A lone phenylalanine sits on a helix of the Staphylococcus aureus UPF0435 protein SAOUHSC_02093, amid a site of small hydrophobic residues, acidic side chains and an arginine-bearing loop. This protein is our target, and the binder is an antibody Fv. All structures and binding effects here are computed estimates that only experiments could confirm.

Target: MAMTNEEKVLAIREKLNIVNQGLLDPEKYKNANEEELTDIYDFVQSRERLSPSEVTAIADALGQLRHE

Starting Fv: VH: QVQLVQSGAEVKKPGASVKVSCKAFGYTFTTAFLHWVRQAPGQGLEWVGWILHGKVFKNYAQKFQGRVTMTRDTSISTAYMELSRLRSDDTAVYYCARDSVRTPDKFIWGQGTMVTVSS VL: DIQMTQSPSSVSASVGDRVTIACRASESVGNYLNWYQQRPGKAPQLLIYAASNLESGVPSRFSGSGSGTDFTLTINSLQPEDFATYYCQQTVTVPLTFGGGTKLEIK

Predicted starting complex, target first:
Amino acid sequence: MAMTNEEKVLAIREKLNIVNQGLLDPEKYKNANEEELTDIYDFVQSRERLSPSEVTAIADALGQLRHE
Amino acid sequence: QVQLVQSGAEVKKPGASVKVSCKAFGYTFTTAFLHWVRQAPGQGLEWVGWILHGKVFKNYAQKFQGRVTMTRDTSISTAYMELSRLRSDDTAVYYCARDSVRTPDKFIWGQGTMVTVSS
Amino acid sequence: DIQMTQSPSSVSASVGDRVTIACRASESVGNYLNWYQQRPGKAPQLLIYAASNLESGVPSRFSGSGSGTDFTLTINSLQPEDFATYYCQQTVTVPLTFGGGTKLEIK
């Protein structure tokens, strides 16, 4: 089963409980590197709890993958 | 049985570099932040920085910026901390620590690596 | 950086006593506060995460309370193995700063 980049971003955004909808816009990841995005997705889905500092670090990593 | 095993003690002169290793045993070396924390003799704990699995994403405490590099080699379940331009006040025990794979709130610490910097 | 201040810096107590250790943050950390125990010559061990949750395998005589800036670790009915140094740590923002420690000594 193959999730799209957008679907992975939506799942990450939901799990991280990010209320600023513009911060992780799924459309910005359509052309992002799939392998790198999947690595972040797998990490986020494996954790039951993340601290605010961990969430910030993950969001920064995703910001580096964003594609206009 | 989950265990972090660190490399042995080091004695260095000022200006040199040290590279401390941290190898994971008894579980898949996967997703978690790996922290480095140091403790000078007779003093408290000081956070050095962390590195995230999968991507080389790292944060270092400001006082170590420019002198510390943290890396991972997932193929051998090993993380590294390298500290350059050593000074005598870098003398400390250096610990690696991480969450467990399935229990993110359970921290597991390495045994520590003593680094002594002296003339 | 968020400064974490522990008090007292040391305390002398007897087996069976109740001991309370305080930790204050220079700004709100919500409930993102860990407590660690460190025995002499050993690595620290996590006791409590998110201010009040006991780590797996930690005896119920340990408890944590507080939120925002003021936190307390309480040890009920001290045992010989509890004589150690205790540290708080905030996990809200990097650097993930520790308190200065509280050394618990046998009277």

Numbering runs sequentially along each chain. Binder residues carry VH or VL, and unlabelled residues are the target's. Initially, VH Phe33 rests against that phenylalanine, Phe43, while VH Lys55 pairs with Glu36 and VH Asp99 with Arg47. Each variant builds on the current lead, the best design so far.

The first variant, with leucine in place of VH Phe33 and VH Phe57 and serine in place of VH Lys55, is about level with the start by the score. VH Leu33 loses Ala57, VH Leu57 keeps Ala57 and Ala61, and the Glu36 salt bridge becomes a hydrogen bond. Nothing carries forward.

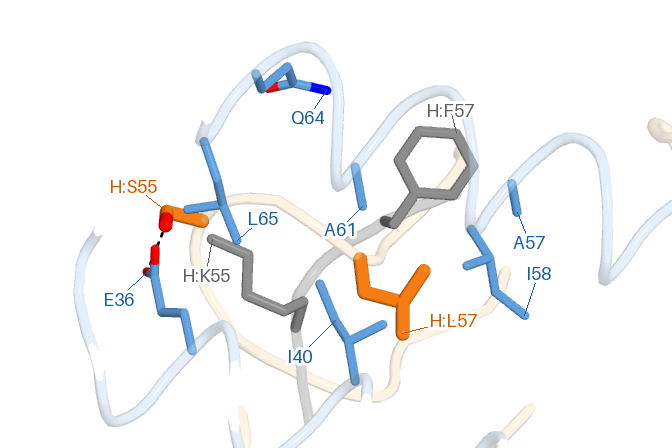
VH Leu57 and VH Ser55 with Glu36, Ala57 and Ala61; old side chains are gray, new ones orange and target residues blue. The close-ups each come from a single predicted structure, whose polar contacts are dashed; the text counts only contacts that most of the models share.

Valine in place of VH Trp50, lysine in place of VH Gly54 and tyrosine in place of VH Phe57 give a slightly superior design, now the current lead. The valine gives up Ser53 and Glu54, and the lysine finds no steady partner. The tyrosine adds Asp60, a polar neighbour that may suit its hydroxyl.

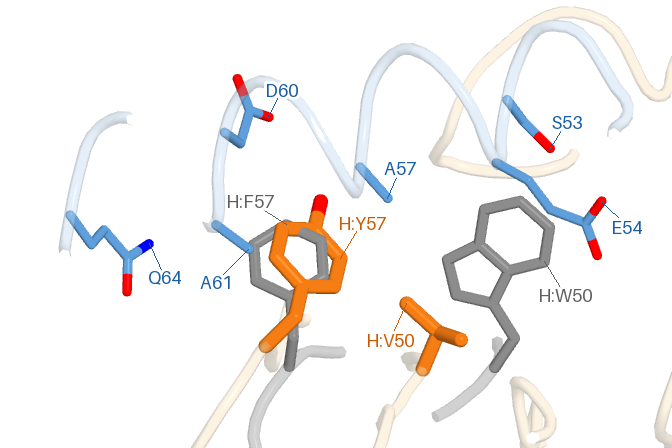
VH Tyr57 and VH Val50 with Ser53, Glu54, Ala57 and Asp60.

Tyrosine in place of VH Leu52, glutamine in place of VH Val101 and methionine in place of VL Tyr32 are inferior by the score. Previously VH Leu52 met Phe43 and VL Tyr32 met Pro52. No reliable complex emerges to explain the decline.

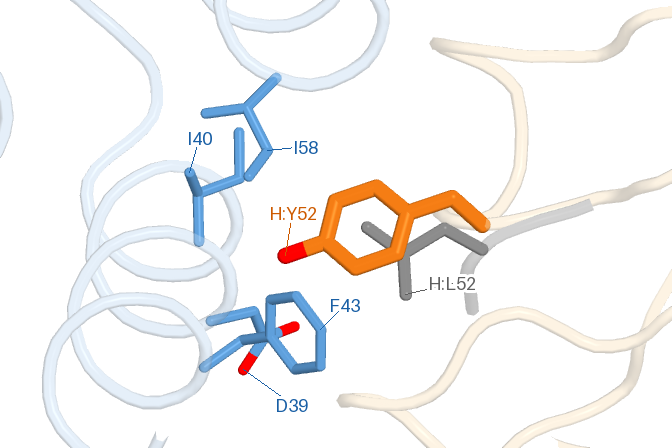
VH Tyr52 with Asp39, Ile40, Phe43 and Ile58.

With alanine in place of VH Leu52, lysine in place of VH Arg102 and tryptophan in place of VL Tyr32, the design is probably inferior. The lysine pairs with Glu48 and the tryptophan adds Ser51, but VH Phe33 and VH Tyr57 both leave Ala57, perhaps outweighing those gains.

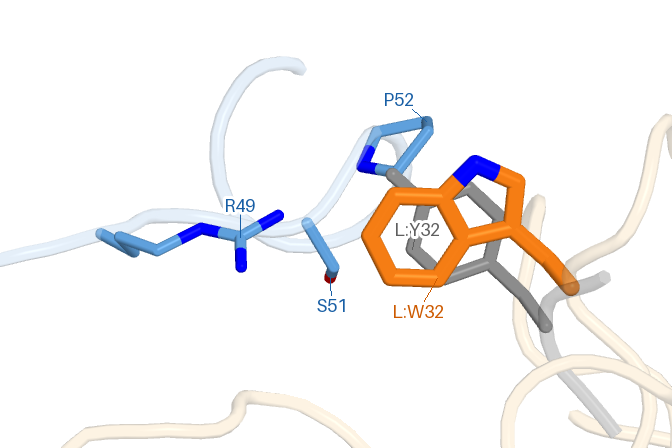
VL Trp32 with Arg49, Ser51 and Pro52.

Leucine in place of VH Phe33 and VH Val56, with serine in place of VH Lys54, is probably inferior too. VH Leu56 trades Ile40 for Ala61 and Leu65. The cost may lie nearby, where VH Leu33 misses Ile58 and VH Leu52 leaves Phe43.

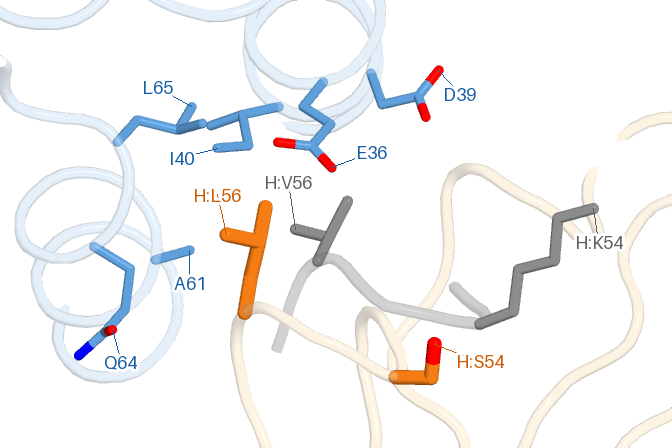
VH Leu56 and VH Ser54 with Ile40, Ala61 and Leu65.

Glycine in place of VH Thr31 and VH Val56, with leucine in place of VH Tyr57, is far inferior. The glycines remove side chains that touched Phe43 and Ile40 and may loosen both loops, though the new arrangement is too uncertain to read.

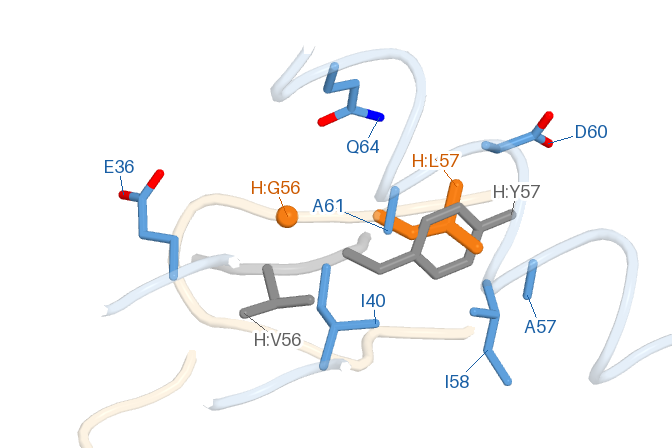
VH Leu57 and VH Gly56 with Ile40, Ala57, Asp60 and Ala61.

Next come tyrosine in place of VH Thr31, leucine in place of VH Tyr57 and lysine in place of VL Tyr32, together far inferior by the score. The old residues touched Phe43, Ala57 and Pro52 respectively, so the changes span the site, and the Fv cannot be placed reliably.

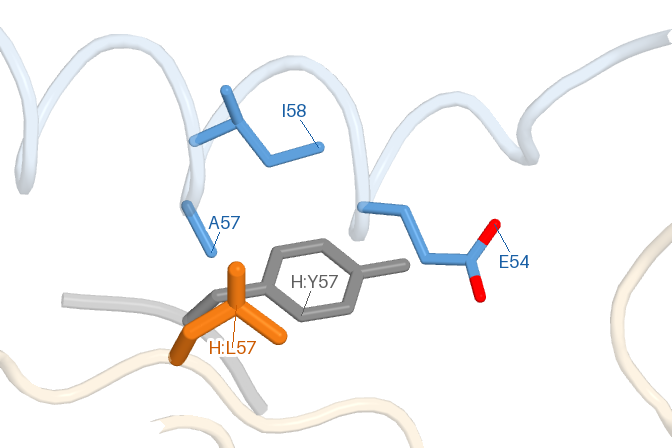
VH Leu57 with Glu54, Ala57 and Ile58, the old binder overlaid on the new pose.

Asparagine in place of VH Phe33 and VH Lys55, with tryptophan in place of VH Tyr57, is also far inferior. No dependable structure results. A small amide plausibly suits the greasy surface of Phe43 and Ile58 poorly, but its effect is not isolated.

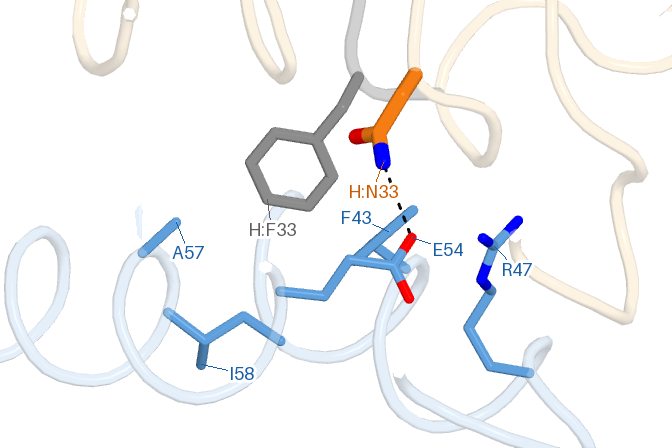
VH Asn33 with Phe43, Glu54, Ala57 and Ile58.

Tryptophan in place of VH Ala32 and VL Thr91, with leucine in place of VH Phe33, proves inferior. The new rings reach Phe43 and Ser51 respectively, while the leucine drops Ala57 and Ile58. Bulk added elsewhere apparently fails to compensate.

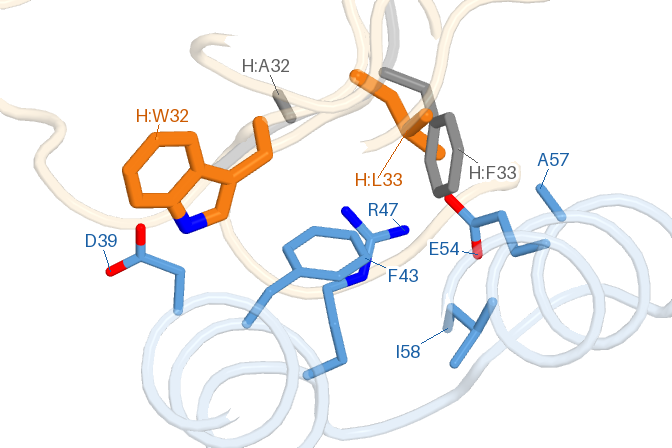
VH Leu33 and VH Trp32 with Phe43, Ala57 and Ile58.

Isoleucine in place of VH Val56, asparagine in place of VH Asp99 and arginine in place of VH Pro104 are far inferior by the score. The charge that paired with Arg47 disappears, and a positive one replaces the proline beside Arg49. Repulsion is plausible, but the geometry is unresolved.

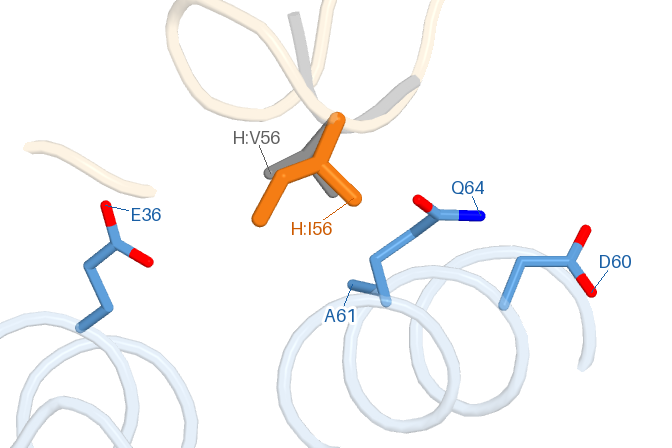
VH Ile56 with Glu36, Ala61 and Gln64, the old binder overlaid on the new pose.

Leucine in place of VH Thr31, tyrosine in place of VH Asp99 and aspartate in place of VH Val101 leave the score essentially unchanged, so the current lead stands. The Arg47 salt bridge goes, but so does a like charge near Glu54. New hydrogen bonds, from the tyrosine to Ser53 and the VH Asp101 backbone to Arg47, may help even the exchange.

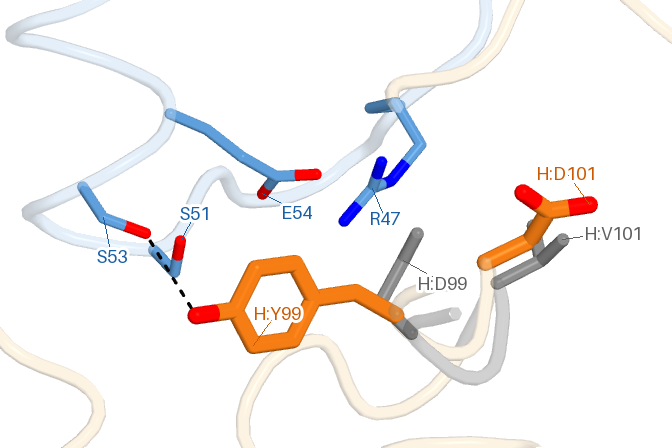
VH Tyr99 and VH Asp101 with Arg47, Ser53 and Glu54.

With tyrosine in place of VH Thr31 and methionine in place of VH Tyr57 and VL Val92, the variant is inferior. The new tyrosine hydrogen-bonds to Asp42 and VL Met92 meets Pro52. However, VH Met57 exchanges Ala57 and Asp60 for Ile40, suggesting that a flexible chain covers that helix less well.

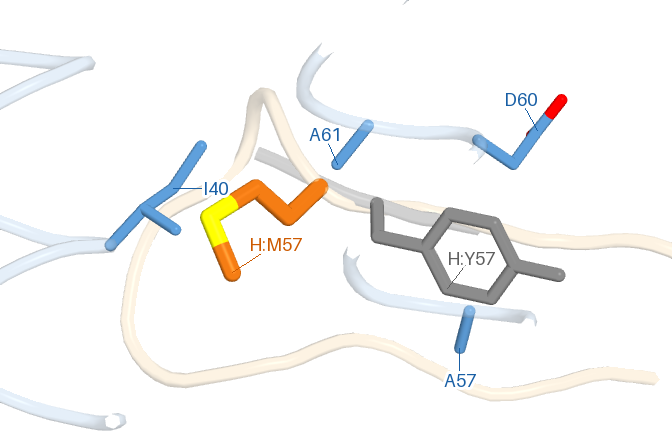
VH Met57 with Ile40, Ala57, Asp60 and Ala61.

Glycine in place of VH Lys55, tryptophan in place of VL Tyr32 and serine in place of VL Val92 are superior by the score and enter the current lead. Where tyrosine met only Pro52, the broader indole spans Arg49 through Pro52. The serine adds hydrogen bonding with Ser53, while the glycine surrenders the Glu36 salt bridge. This tryptophan also appears in an earlier, probably inferior variant, so its companions seem to matter.

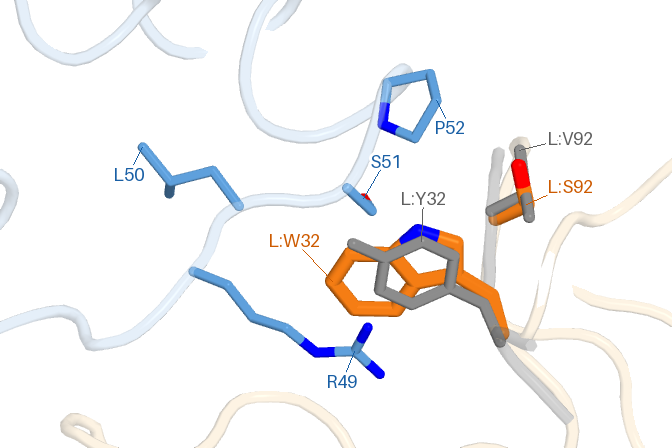
VL Trp32 and VL Ser92 with Arg49 through Pro52, the old binder overlaid on the new pose.

Leucine in place of VH Val56, glycine in place of VH Val101 and lysine in place of VH Arg102 make a superior variant, which becomes the current lead. Backbone bonds to Arg47 and Glu48 persist, although the Glu48 salt bridge goes. The longer leucine reaches Ile40 and Leu65 besides Ala61, plausibly burying more hydrophobic surface. Unlike the earlier VH Leu56 variant, this one keeps VH Phe33.

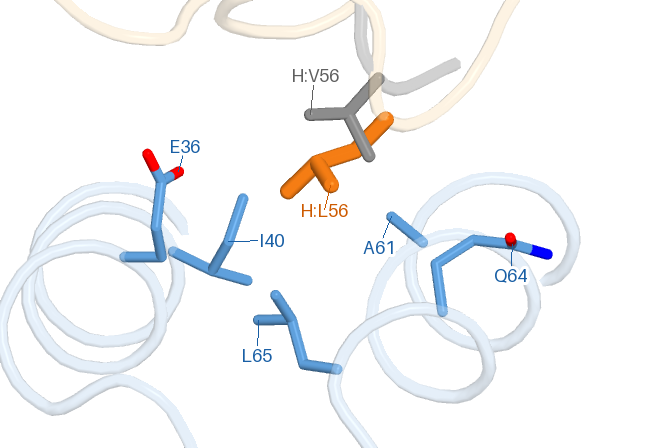
VH Leu56 with Ile40, Ala61 and Leu65.

Glutamine in place of VL Trp32, tyrosine in place of VL Thr93 and isoleucine in place of VL Val94 are far inferior. Of the indole's partners, glutamine retains only Pro52. The tyrosine merely grazes Ser53, the isoleucine loses a backbone bond to it, and the Fv shifts.

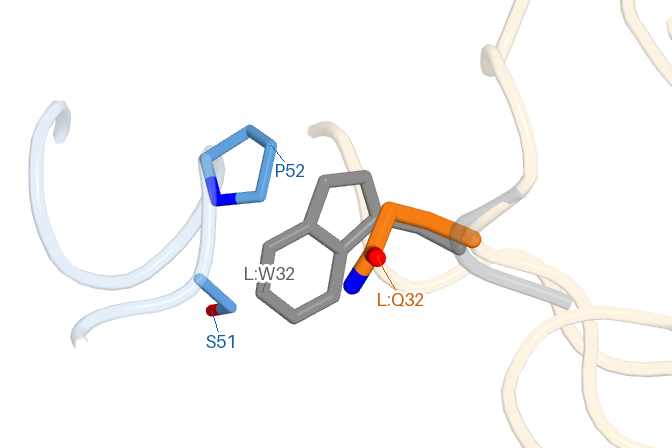
VL Gln32 with Ser51 and Pro52, the old binder overlaid on the new pose.

Phenylalanine in place of VH Ala32, lysine in place of VH Leu56 and valine in place of VL Asn31 are inferior by the score. The binder moves, and the lysine leaves the hydrophobic patch for a Glu36 salt bridge. Valine's side chain cannot hydrogen-bond to Arg49 as asparagine did, and the phenylalanine only brushes Phe43.

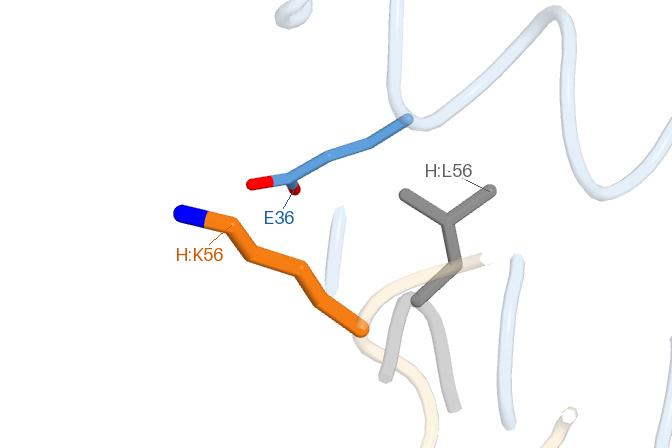
VH Lys56 with Glu36, the old binder overlaid on the new pose.

Leucine in place of VH Ala32, asparagine in place of VH His53 and glutamate in place of VH Gly101 roughly tie with the current lead and are not kept. The leucine nestles among Ile40, Phe43 and Ile58, perhaps offsetting the hydrogen bonds to Glu36 and Arg47 lost at the other two positions.

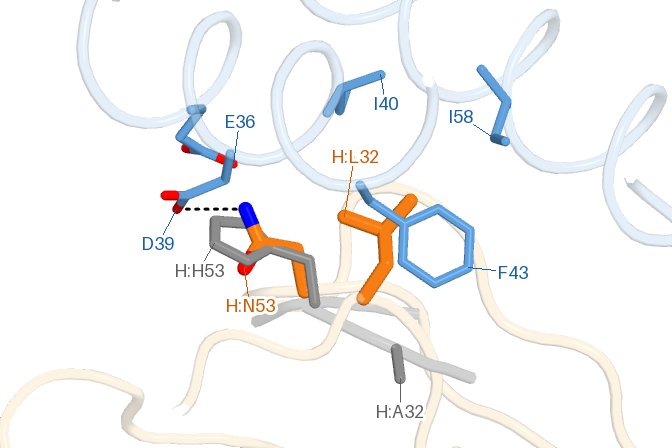
VH Asn53 and VH Leu32 with Asp39, Ile40, Phe43 and Ile58.

With arginine in place of VH His53, aspartate in place of VH Pro104 and tyrosine in place of VL Thr93, the design is far inferior. The arginine pairs with Asp39, and the tyrosine scarcely reaches Ser53. Where proline lay against Arg47 and Arg49, aspartate approaches Glu48, which likely repels it.

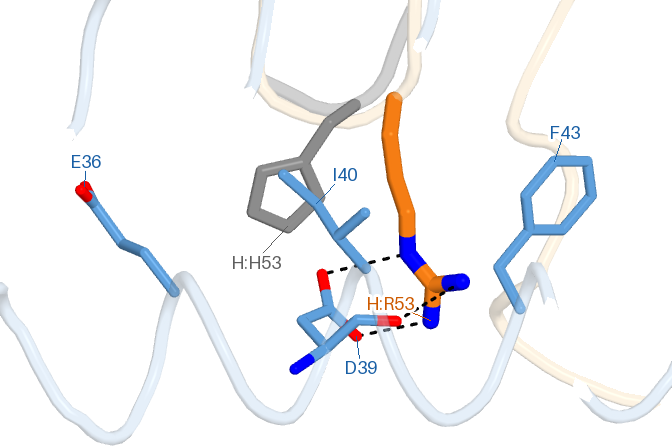
VH Arg53 with Glu36, Asp39 and Ile40.

Asparagine in place of VH Thr31, leucine in place of VH Phe33 and tyrosine in place of VL Trp32 are inferior by the score. Both VH positions lose Phe43, the tyrosine holds only Pro52, and the binder repositions, consistent with thinner packing from both chains.

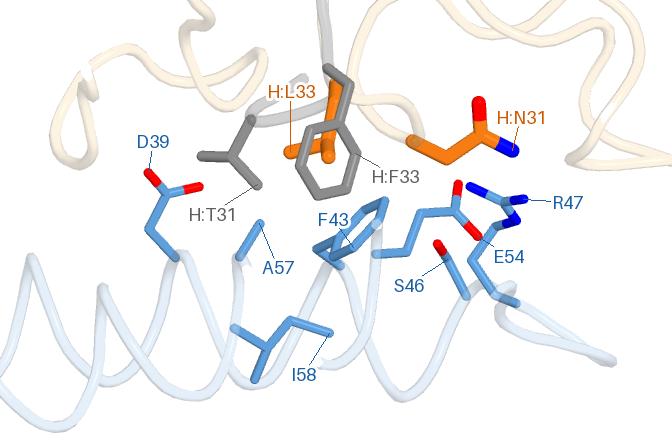
VH Leu33 and VH Asn31 with Phe43, Arg47 and Glu54.

The best design overall, far superior to the start by the score, has a confidently predicted interface. It carries Val50, Lys54, Gly55, Leu56, Tyr57, Gly101 and Lys102 in VH, and Trp32 and Ser92 in VL.

Final Fv: VH: QVQLVQSGAEVKKPGASVKVSCKAFGYTFTTAFLHWVRQAPGQGLEWVGVILHKGLYKNYAQKFQGRVTMTRDTSISTAYMELSRLRSDDTAVYYCARDSGKTPDKFIWGQGTMVTVSS VL: DIQMTQSPSSVSASVGDRVTIACRASESVGNWLNWYQQRPGKAPQLLIYAASNLESGVPSRFSGSGSGTDFTLTINSLQPEDFATYYCQQTSTVPLTFGGGTKLEIK

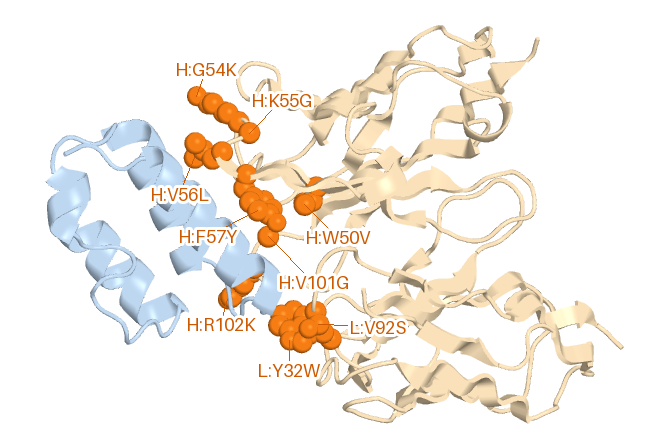
The final complex, with the target pale blue, the binder pale orange and substituted side chains as orange spheres.

Because substitutions come in groups, the lessons for single positions are inferences. On the helices, the predictions favor an aromatic VH Phe33 against Phe43, an aliphatic VH Leu56 among Ile40, Ala61 and Leu65, and VH Tyr57 over Ala57 and Asp60. VH His53 and VH Lys54 supply polar partners for Glu36.

Along the loop, they favor the broad ring of VL Trp32, an uncharged VH Pro104, and backbone hydrogen bonds from VH Gly101, VH Lys102 and VL Ser92 to Arg47, Glu48 and Ser53 respectively. They disfavor shrinking the three aromatic residues or putting charge at VH positions 56 and 104. Individual salt bridges appear replaceable, and gaining one at the expense of hydrophobic packing is not expected to strengthen binding.